Substitutions in a minibinder against a PIN family toxin

The target was the putative toxin-antitoxin system toxin component, PIN family, from Candidatus Beckwithbacteria.

Target sequence: MTKRLPRLVLDTNVYISAFLFGGNADKCLDLAREGEINLIISSEILLELAEKLSGKFFWTEKDIVKVIRRIGDLATMVQPKQKLECALAGKADYLVTGDKKHLLVLKSFQGIKIINPAELLAISS

Starting binder sequence: NQREIEEFLEENLDDFTPEDLEKAKDRQLRRARRLVRELLKDPRRRRRYLRRLEAIEEQIDAADRDDEDYTEAFKEMMVKILEVLREVRREARR

Modelled complex:
């Protein structure tokens, strides 16, 4: 039987890094585009993303709407919660983040593994 | 807010290769130029900020040619671009 695809929540800053810089963060989004992972997101993560792109990175509404639509086409929406709560609500296997100070140090939380983009790509190869 | 941007860059650029950042450089400068043109209607203001972006581009390109720490040069470029864009947004509101 086909194995269940991994279910992932990406931290807002992982999306921002992908859109601004590419690299491993963007490759994580490629896994979703290619059907290799199930990307989980909430409206609160989308709102935080839009607010940061506009307020800190000066993206136009047009550019923001464009990327929000692309994420919506790729991801499964769950009830709005913070990133760890979103991962729990979506029954995620992984939370993918660059937050070394608060999240990566936990390594895991209630069955959810907390990893960075490079670690995700190493698992998926 | 500038300190928040620097913190974001410090936390998120460690995992990018110089090659990734070189590709990102072009995207960031192109987006910044587009925003300057969209928000500022006065040709003299527009030219002023576009020349600042050109100088920023020359600085990071020089760091690349001289084999300087490209990741650090990219961080500096981003801080400077975002300061330009903050000023542009402020001027556009006047």
């Amino acid at each position: 039987m086909t194995k269940r695809l991994p279910r992932l929540v990406l931290d807002t800053n992982v999306y921002i890094s992908a859109f601004l810089f590419g690299g491993n963060a963007d490759k994580c989004l490629d896994l979703a585009r290619e059907g290799e992972i199930n990307l989980i997101i909430s409206s609160e993560i989308l709102l935080e993303l839009a607010e940061k792109l506009s307020g800190k990175f000066f993206w136009t509404e047009k550019d923001i709407v464009k990327v929000i639509r692309r994420i919506g086409d790729l991801a499964t929406m769950v009830q709005p919660k913070q990133k760890l709560e979103c991962a729990l609500a979506g029954k995620a296997d992984y939370l993918v983040t660059g937050d070394k100070k608060h999240l990566l140090v936990l390594k895991s939380f209630q069955g959810i593994k907390i990893i960075n983009p490079a670690e995700l790509l190493a698992i998926s190869s | 807010n500038q300190r928040e941007i620097e913190e974001f860059l410090e936390e998120n650029l460690d995992d990018f290769t110089p090659e990734d950042l070189e590709k990102a450089k072009d995207r960031q400068l192109r987006r910044a130029r587009r925003l300057v043109r969209e928000l500022l209607k006065d040709p003299r203001r527009r030219r002023r900020y576009l020349r600042r972006l050109e100088a920023i581009e020359e600085q990071i390109d020089a760091a690349d040619r001289d084999d300087e720490d490209y990741t650090e040069a990219f961080k500096e470029m981003m801080v400077k671009i975002l300061e330009v864009l903050r000023e542009v947004r402020r001027e556009a509101r006047r």

Nothing here was measured: both the structures and the effects on binding were computed predictions.

The first variant changed Leu39 to Gln in helix 2 of the binder, where the leucine had no consistent contact with the target. Predicted affinity increased, and this became the current lead. Gln39 only grazed target Thr60, but binder Gln28 gained contact with target Phe21, and binder Arg89 gained a hydrogen bond to the backbone of target Trp59. The benefit may therefore have been indirect.

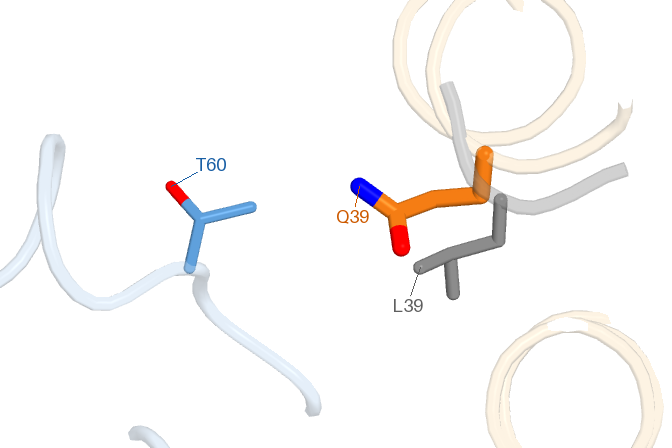
Leu39 to Gln beside target Thr60, with the old side chain in gray, the new one in orange and target residues in blue. Only one of the repeated predictions is pictured each time, with dashes for its possible hydrogen bonds; the description keeps to bonds found in a majority of the models.

Arg31 to Lys altered a helix 2 residue that lay against target Trp59 and formed a salt bridge with target Asp63. Predicted affinity was essentially unchanged, so the current lead stayed. Lysine kept both interactions, as might be expected of another long, positive side chain.

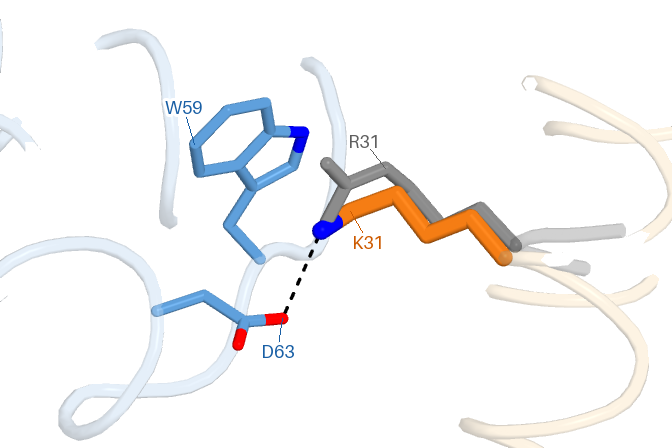
Arg31 to Lys with target Trp59 and Asp63.

Arg31 to His tested a shorter, aromatic side chain beside the same tryptophan and aspartate. This increased predicted affinity and was carried forward. His31 kept the Trp59 contact without the salt bridge, and binder Arg27 lost a hydrogen bond to the backbone of target Phe21. A compact ring may have suited the tryptophan better than a flexible chain, and the charge pair appeared dispensable.

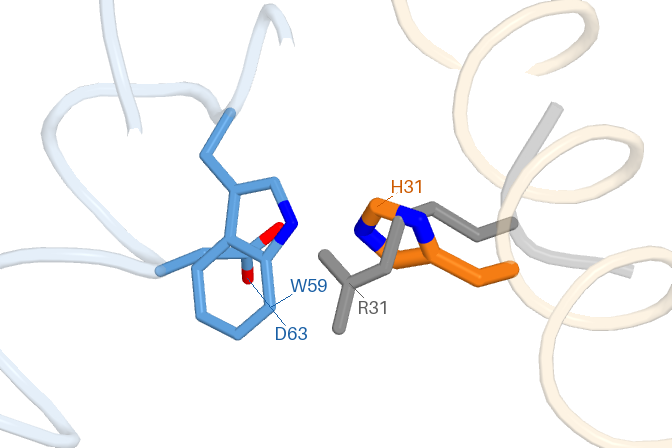
Arg31 to His with target Trp59 and Asp63.

Three substitutions came together in helix 1: Glu4 to Arg, Glu7 to Arg and Glu11 to His. Glu4 and Glu7 had formed salt bridges with target Lys56 and Lys101, respectively, while Glu11 had skimmed target Gly98. Predicted affinity decreased, and the variant was dropped. Arg4 put a positive charge against Lys56, and neither Arg7 nor His11 held a contact. Reversing charges opposite lysines was a plausible cause, though no substitution was tested alone.

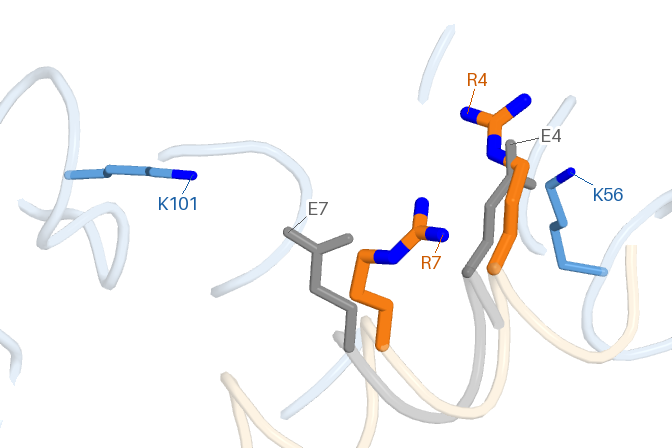
Glu4 to Arg and Glu7 to Arg with target Lys56 and Lys101.

In helix 4, Leu85 to Phe enlarged a side chain that rested on target Phe58. The result was a decrease in predicted affinity, so leucine stayed. Phe85 still met Phe58, but binder Leu82 lost that contact, His31 lost target Trp59, and Arg89 lost its hydrogen bond to the backbone of target Ser54. Despite some new contacts elsewhere, the ring seemed to crowd its neighbors out of position.

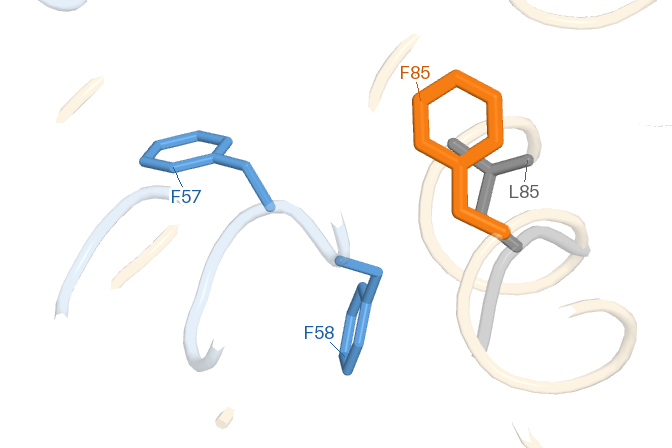
Leu85 to Phe with target Phe57 and Phe58.

The next variant combined Phe16 to Tyr, Arg86 to Lys and Arg94 to Gln. Phe16, in the loop after helix 1, had covered target Phe21, Gly22 and Gly23. Arg86 in helix 4 had leaned on target Phe58, and the C-terminal Arg94 had no regular partner. Predicted affinity increased, and all three entered the current lead. Tyr16 kept the ring's contacts and added a hydrogen bond to the Gly22 backbone, Lys86 stayed on Phe58, and Gln94 remained free. The hydrogen bond was an appealing explanation, since glycine leaves backbone accessible, but the credit could not be assigned to one substitution.

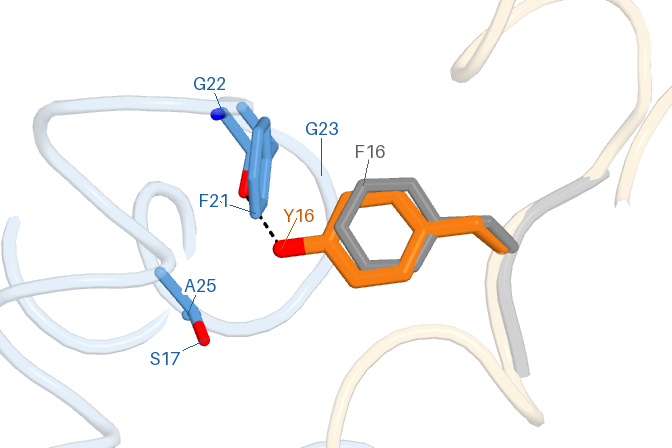
Phe16 to Tyr with target Ser17, Phe21, Gly22, Gly23 and Ala25.

Tyr16 to His then changed only the loop residue that spanned target Phe21, Gly22 and Gly23. Predicted affinity decreased, and tyrosine was retained. His16 reached Phe21 but lost both glycines and the hydrogen bond. Its smaller ring was probably unable to cover the surface that phenylalanine and tyrosine had both covered.

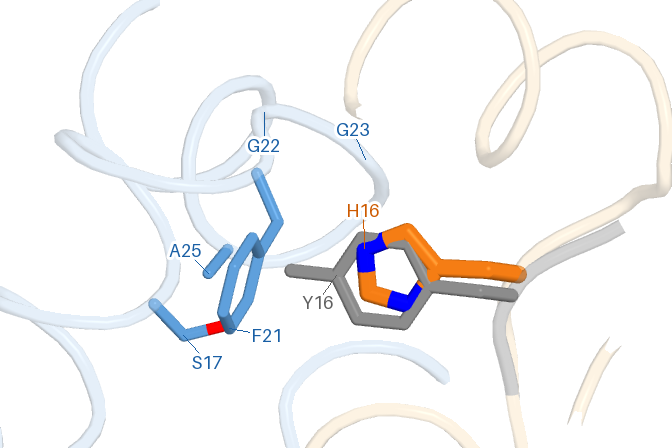
Tyr16 to His with target Ser17, Phe21, Gly22, Gly23 and Ala25.

At the binder's N-terminus, Asn1 to Ser replaced a residue in marginal contact with target Lys56. Predicted affinity held about level, and the substitution was not adopted. Ser1 had no lasting contact, suggesting that this end of the chain contributed little.

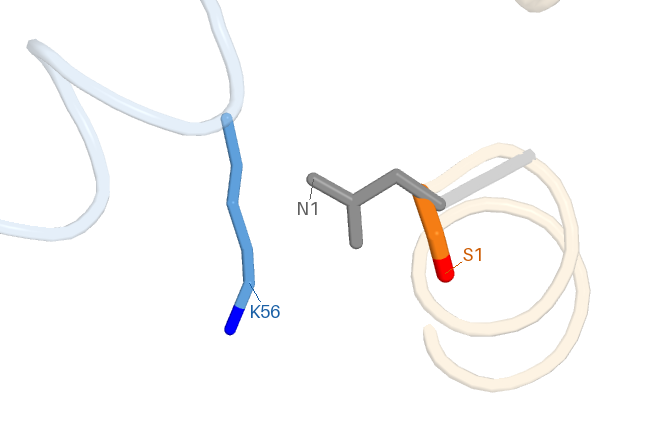
Asn1 to Ser with target Lys56.

Glu11 to Asp and Asn12 to Phe in helix 1 were paired with Leu35 to Thr in helix 2. All three original residues had made only light contact: Glu11 with target Gly98, Asn12 with target Asn13, Ser17 and Gly98, and Leu35 with target Phe58, Thr60 and Asp63. There was no clear change in predicted affinity, and the current lead stood. Phe12 settled against target Asn13, Val14 and Ser17, Asp11 disengaged, and Thr35 brushed Thr60 and Asp63. Binder Glu38 gained a salt bridge with target Lys62, while binder Leu13 lost target Phe21. Gains and losses may have canceled.

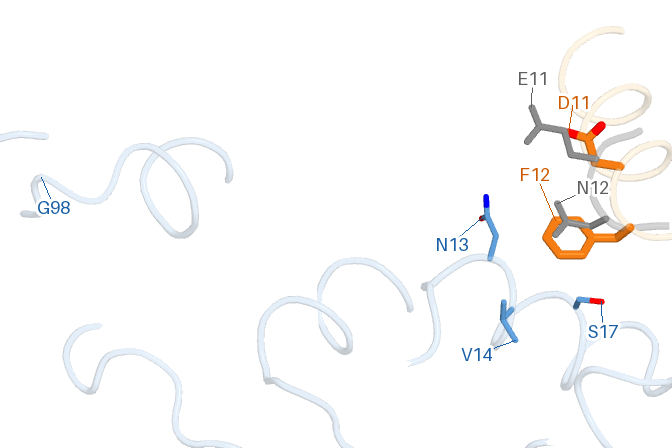
Asn12 to Phe and Glu11 to Asp with target Asn13, Val14, Ser17 and Gly98.

Leu85 to Glu returned to the helix 4 leucine on target Phe58. With this substitution predicted affinity decreased, and it was discarded. Glu85 made only faint contact with target Phe57 and Phe58, and binder Arg89 again lost its bond to the target's Ser54 backbone. A carboxylate is a poor partner for phenyl rings. Together with the phenylalanine result, this suggested a need for a hydrophobic side chain of moderate size.

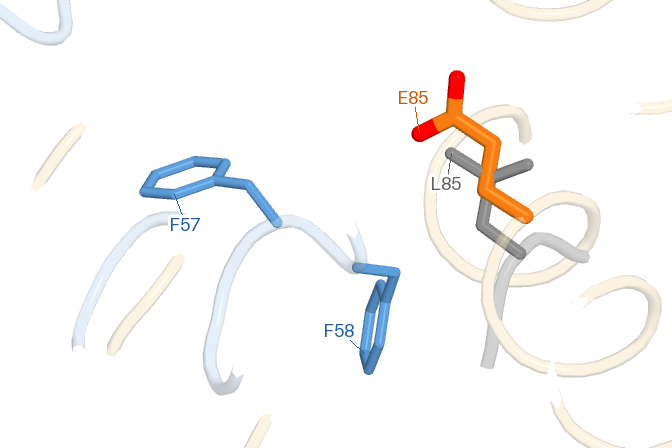
Leu85 to Glu with target Phe57 and Phe58.

Another variant carried Phe8 to His, Arg34 to Phe and Leu82 to Phe. Phe8 in helix 1 had nestled among target Asn13, Ile16, Phe21 and Phe57. Arg34 in helix 2 had paired with target Asp63, and Leu82 in helix 4 had contacted target Phe57 and Phe58. Predicted affinity decreased sharply, and the set was rejected. The binder could not be placed reliably, so there were no new contacts to interpret. Added polarity at position 8, lost charge at 34 and extra bulk at 82 could each have contributed.

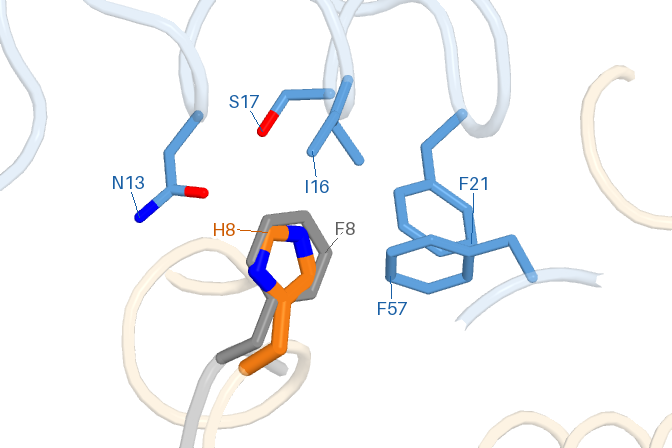
Phe8 to His with target Asn13, Ile16, Ser17, Phe21 and Phe57.

Arg89 to Lys changed a helix 4 residue that lay along target Phe58 and hydrogen bonded to the backbones of target Ser54 and Trp59. A decrease in predicted affinity followed, so arginine stayed. Lys89 kept Phe58 and bonded to both the backbone and side chain of Ser54, but lost Trp59. Arginine's broad guanidinium group could probably bridge backbone sites that a single amino group could not.

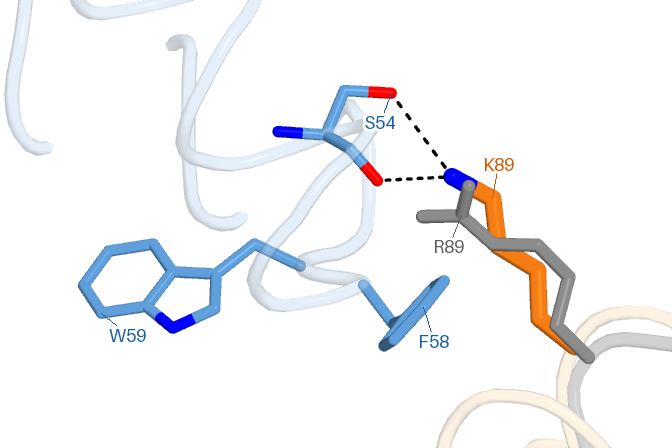
Arg89 to Lys with target Ser54, Phe58 and Trp59.

Asp15 to Glu, Arg34 to Lys and Arg89 to Ala were tried together. Asp15, in the loop after helix 1, had hydrogen bonded to target Asn24, Arg34 had paired with target Asp63, and Arg89 had tied the target's Ser54 and Trp59 backbones together beside Phe58. Predicted affinity decreased steeply, and none was kept. Lys34 preserved the salt bridge, but Glu15 merely approached target Asn24 and Ala118, and Ala89 retained just a trace of contact with Phe58. Given the lysine result at position 89, losing arginine there was a likely contributor, although its share was not isolated.

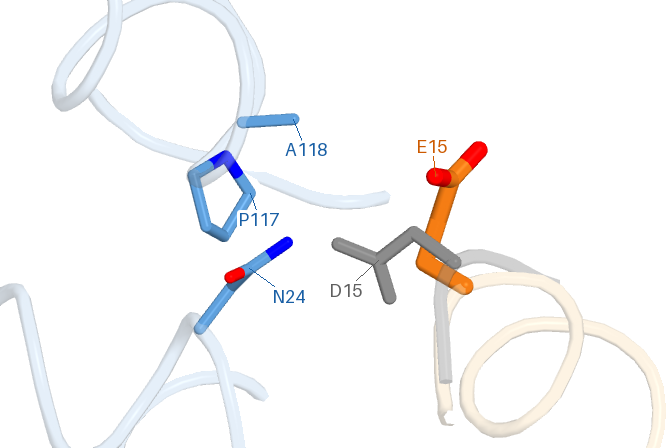
Asp15 to Glu with target Asn24, Pro117 and Ala118.

Phe8 to Met, made alone, replaced the helix 1 ring surrounded by target Asn13, Ile16, Phe21 and Phe57. It decreased predicted affinity and was set aside. Met8 reached only Ile16 and Phe57, while binder Ile5 lost target Lys56 and Phe57 and binder Gln28 lost target Phe21. Hydrophobicity alone seemed insufficient, and the broad ring probably supported the surrounding contacts as well.

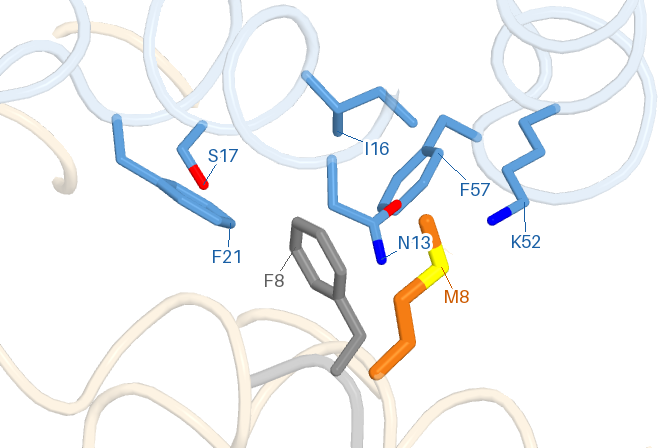
Phe8 to Met with target Asn13, Ile16, Ser17, Phe21, Lys52 and Phe57.

Ile5 to Met, Gln39 to Tyr and Leu82 to Lys spanned helices 1, 2 and 4. Ile5 had sat against target Lys56 and Phe57, Gln39 had grazed target Thr60, and Leu82 had rested on target Phe57 and Phe58. The decrease in predicted affinity was large, and the current lead stayed. Met5 kept only Phe57, Tyr39 hydrogen bonded to the Phe58 backbone, and Lys82 made weak contact with Lys56 and Phe58. Putting a positive charge on an aromatic patch near a target lysine looked the likeliest problem, though the other substitutions could have mattered.

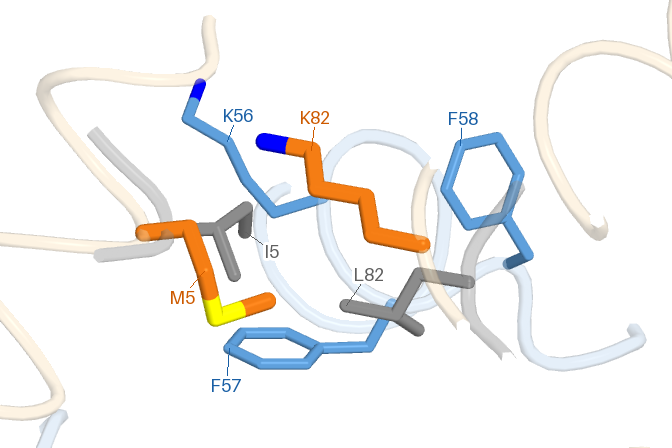
Leu82 to Lys and Ile5 to Met with target Lys56, Phe57 and Phe58.

In helix 2, Ala24 to Val added bulk to a small residue touching target Phe21. Predicted affinity decreased, so alanine remained. Val24 still touched Phe21, but binder Gln28, a turn away, no longer rested against target Leu20. The space may have been too tight for a branched side chain, and valine also favors helices less than alanine does.

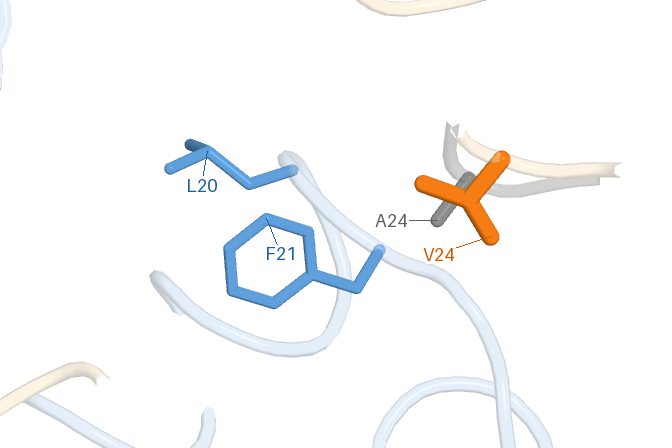
Ala24 to Val with target Leu20 and Phe21.

Asp14 to Asn neutralized a residue in the loop after helix 1 that formed a salt bridge with target Lys100. Predicted affinity stayed about the same, and the current lead was kept. Asn14 only brushed Lys100, and binder Asp15 lost its hydrogen bond to target Asn24. Both interactions appeared to add little, perhaps because water competed for these polar groups.

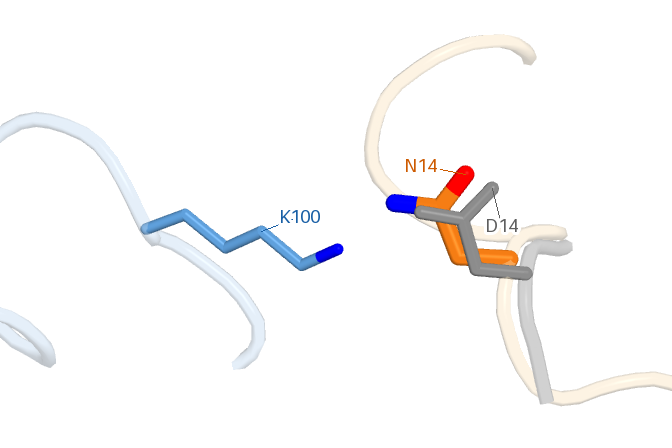
Asp14 to Asn with target Lys100.

Asn1 to Thr at the N-terminus was combined with Glu11 to Pro in helix 1 and Glu38 to Tyr in helix 2. The original residues had lightly touched target Lys56, Gly98 and Lys62, respectively. Predicted affinity decreased substantially, and the variant was dropped. Pro11 lay against Gly98, while Thr1 and Tyr38 found no stable partner. Binder Ile5 lost target Lys56, and binder Leu13 lost target Phe21. Proline lacks the backbone hydrogen that a helix needs and may have distorted helix 1, but it was not tested alone.

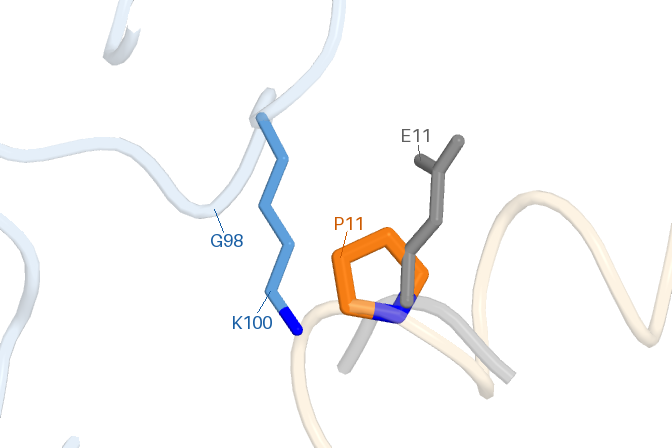
Glu11 to Pro with target Gly98 and Lys100.

The best design overall carried Phe16 to Tyr, Arg31 to His, Leu39 to Gln, Arg86 to Lys and Arg94 to Gln. Its predicted affinity was far above that of the starting binder, and its interface was modeled with confidence.

Final binder sequence: NQREIEEFLEENLDDYTPEDLEKAKDRQLRHARRLVREQLKDPRRRRRYLRRLEAIEEQIDAADRDDEDYTEAFKEMMVKILEVLKEVRREARQ

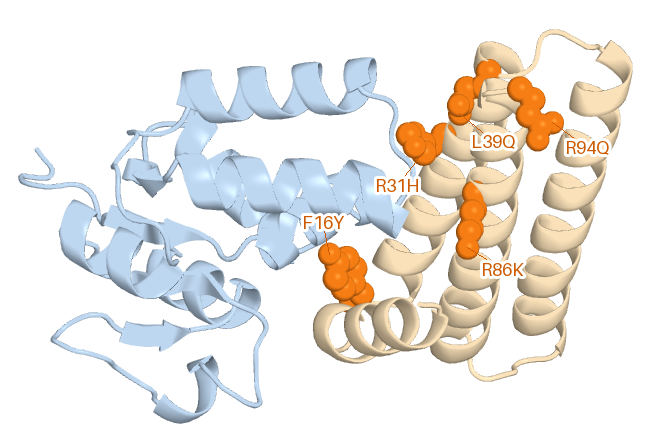
The final complex, with the target in pale blue, the binder in pale orange and side chains that differ from the start as orange spheres.

The predictions favored a binder that closely covered the target's exposed aromatic residues. Target Phe21 was surrounded by binder Phe8, Leu9, Leu13, Tyr16, Ala24, Gln28, Phe74 and Met78. Here the preference was for a phenyl ring at position 8, a large aromatic at 16 able to reach target Gly22 and Gly23, and a small residue at 24. Target Phe57 and Phe58 were met by binder Ile5, Phe8, Leu82, Leu85 and Lys86, with medium aliphatic side chains favored at 85 and, less certainly, at 82. Target Trp59 was best served by histidine at binder position 31.

Among polar contacts, the clearest predicted preference was for binder Arg89, bridging the target's Ser54 and Trp59 backbones. Acidic residues facing target Lys56 and Lys101 also looked worth keeping, whereas the salt bridges from binder positions 14 and 31 were dispensable. The predictions argued against extra bulk at 24 or 85, smaller side chains at 8 or 16, and charge at 85. On the weaker evidence of combined substitutions, they also disfavored charge at 82, positive residues opposite the target's lysines, and proline within helix 1.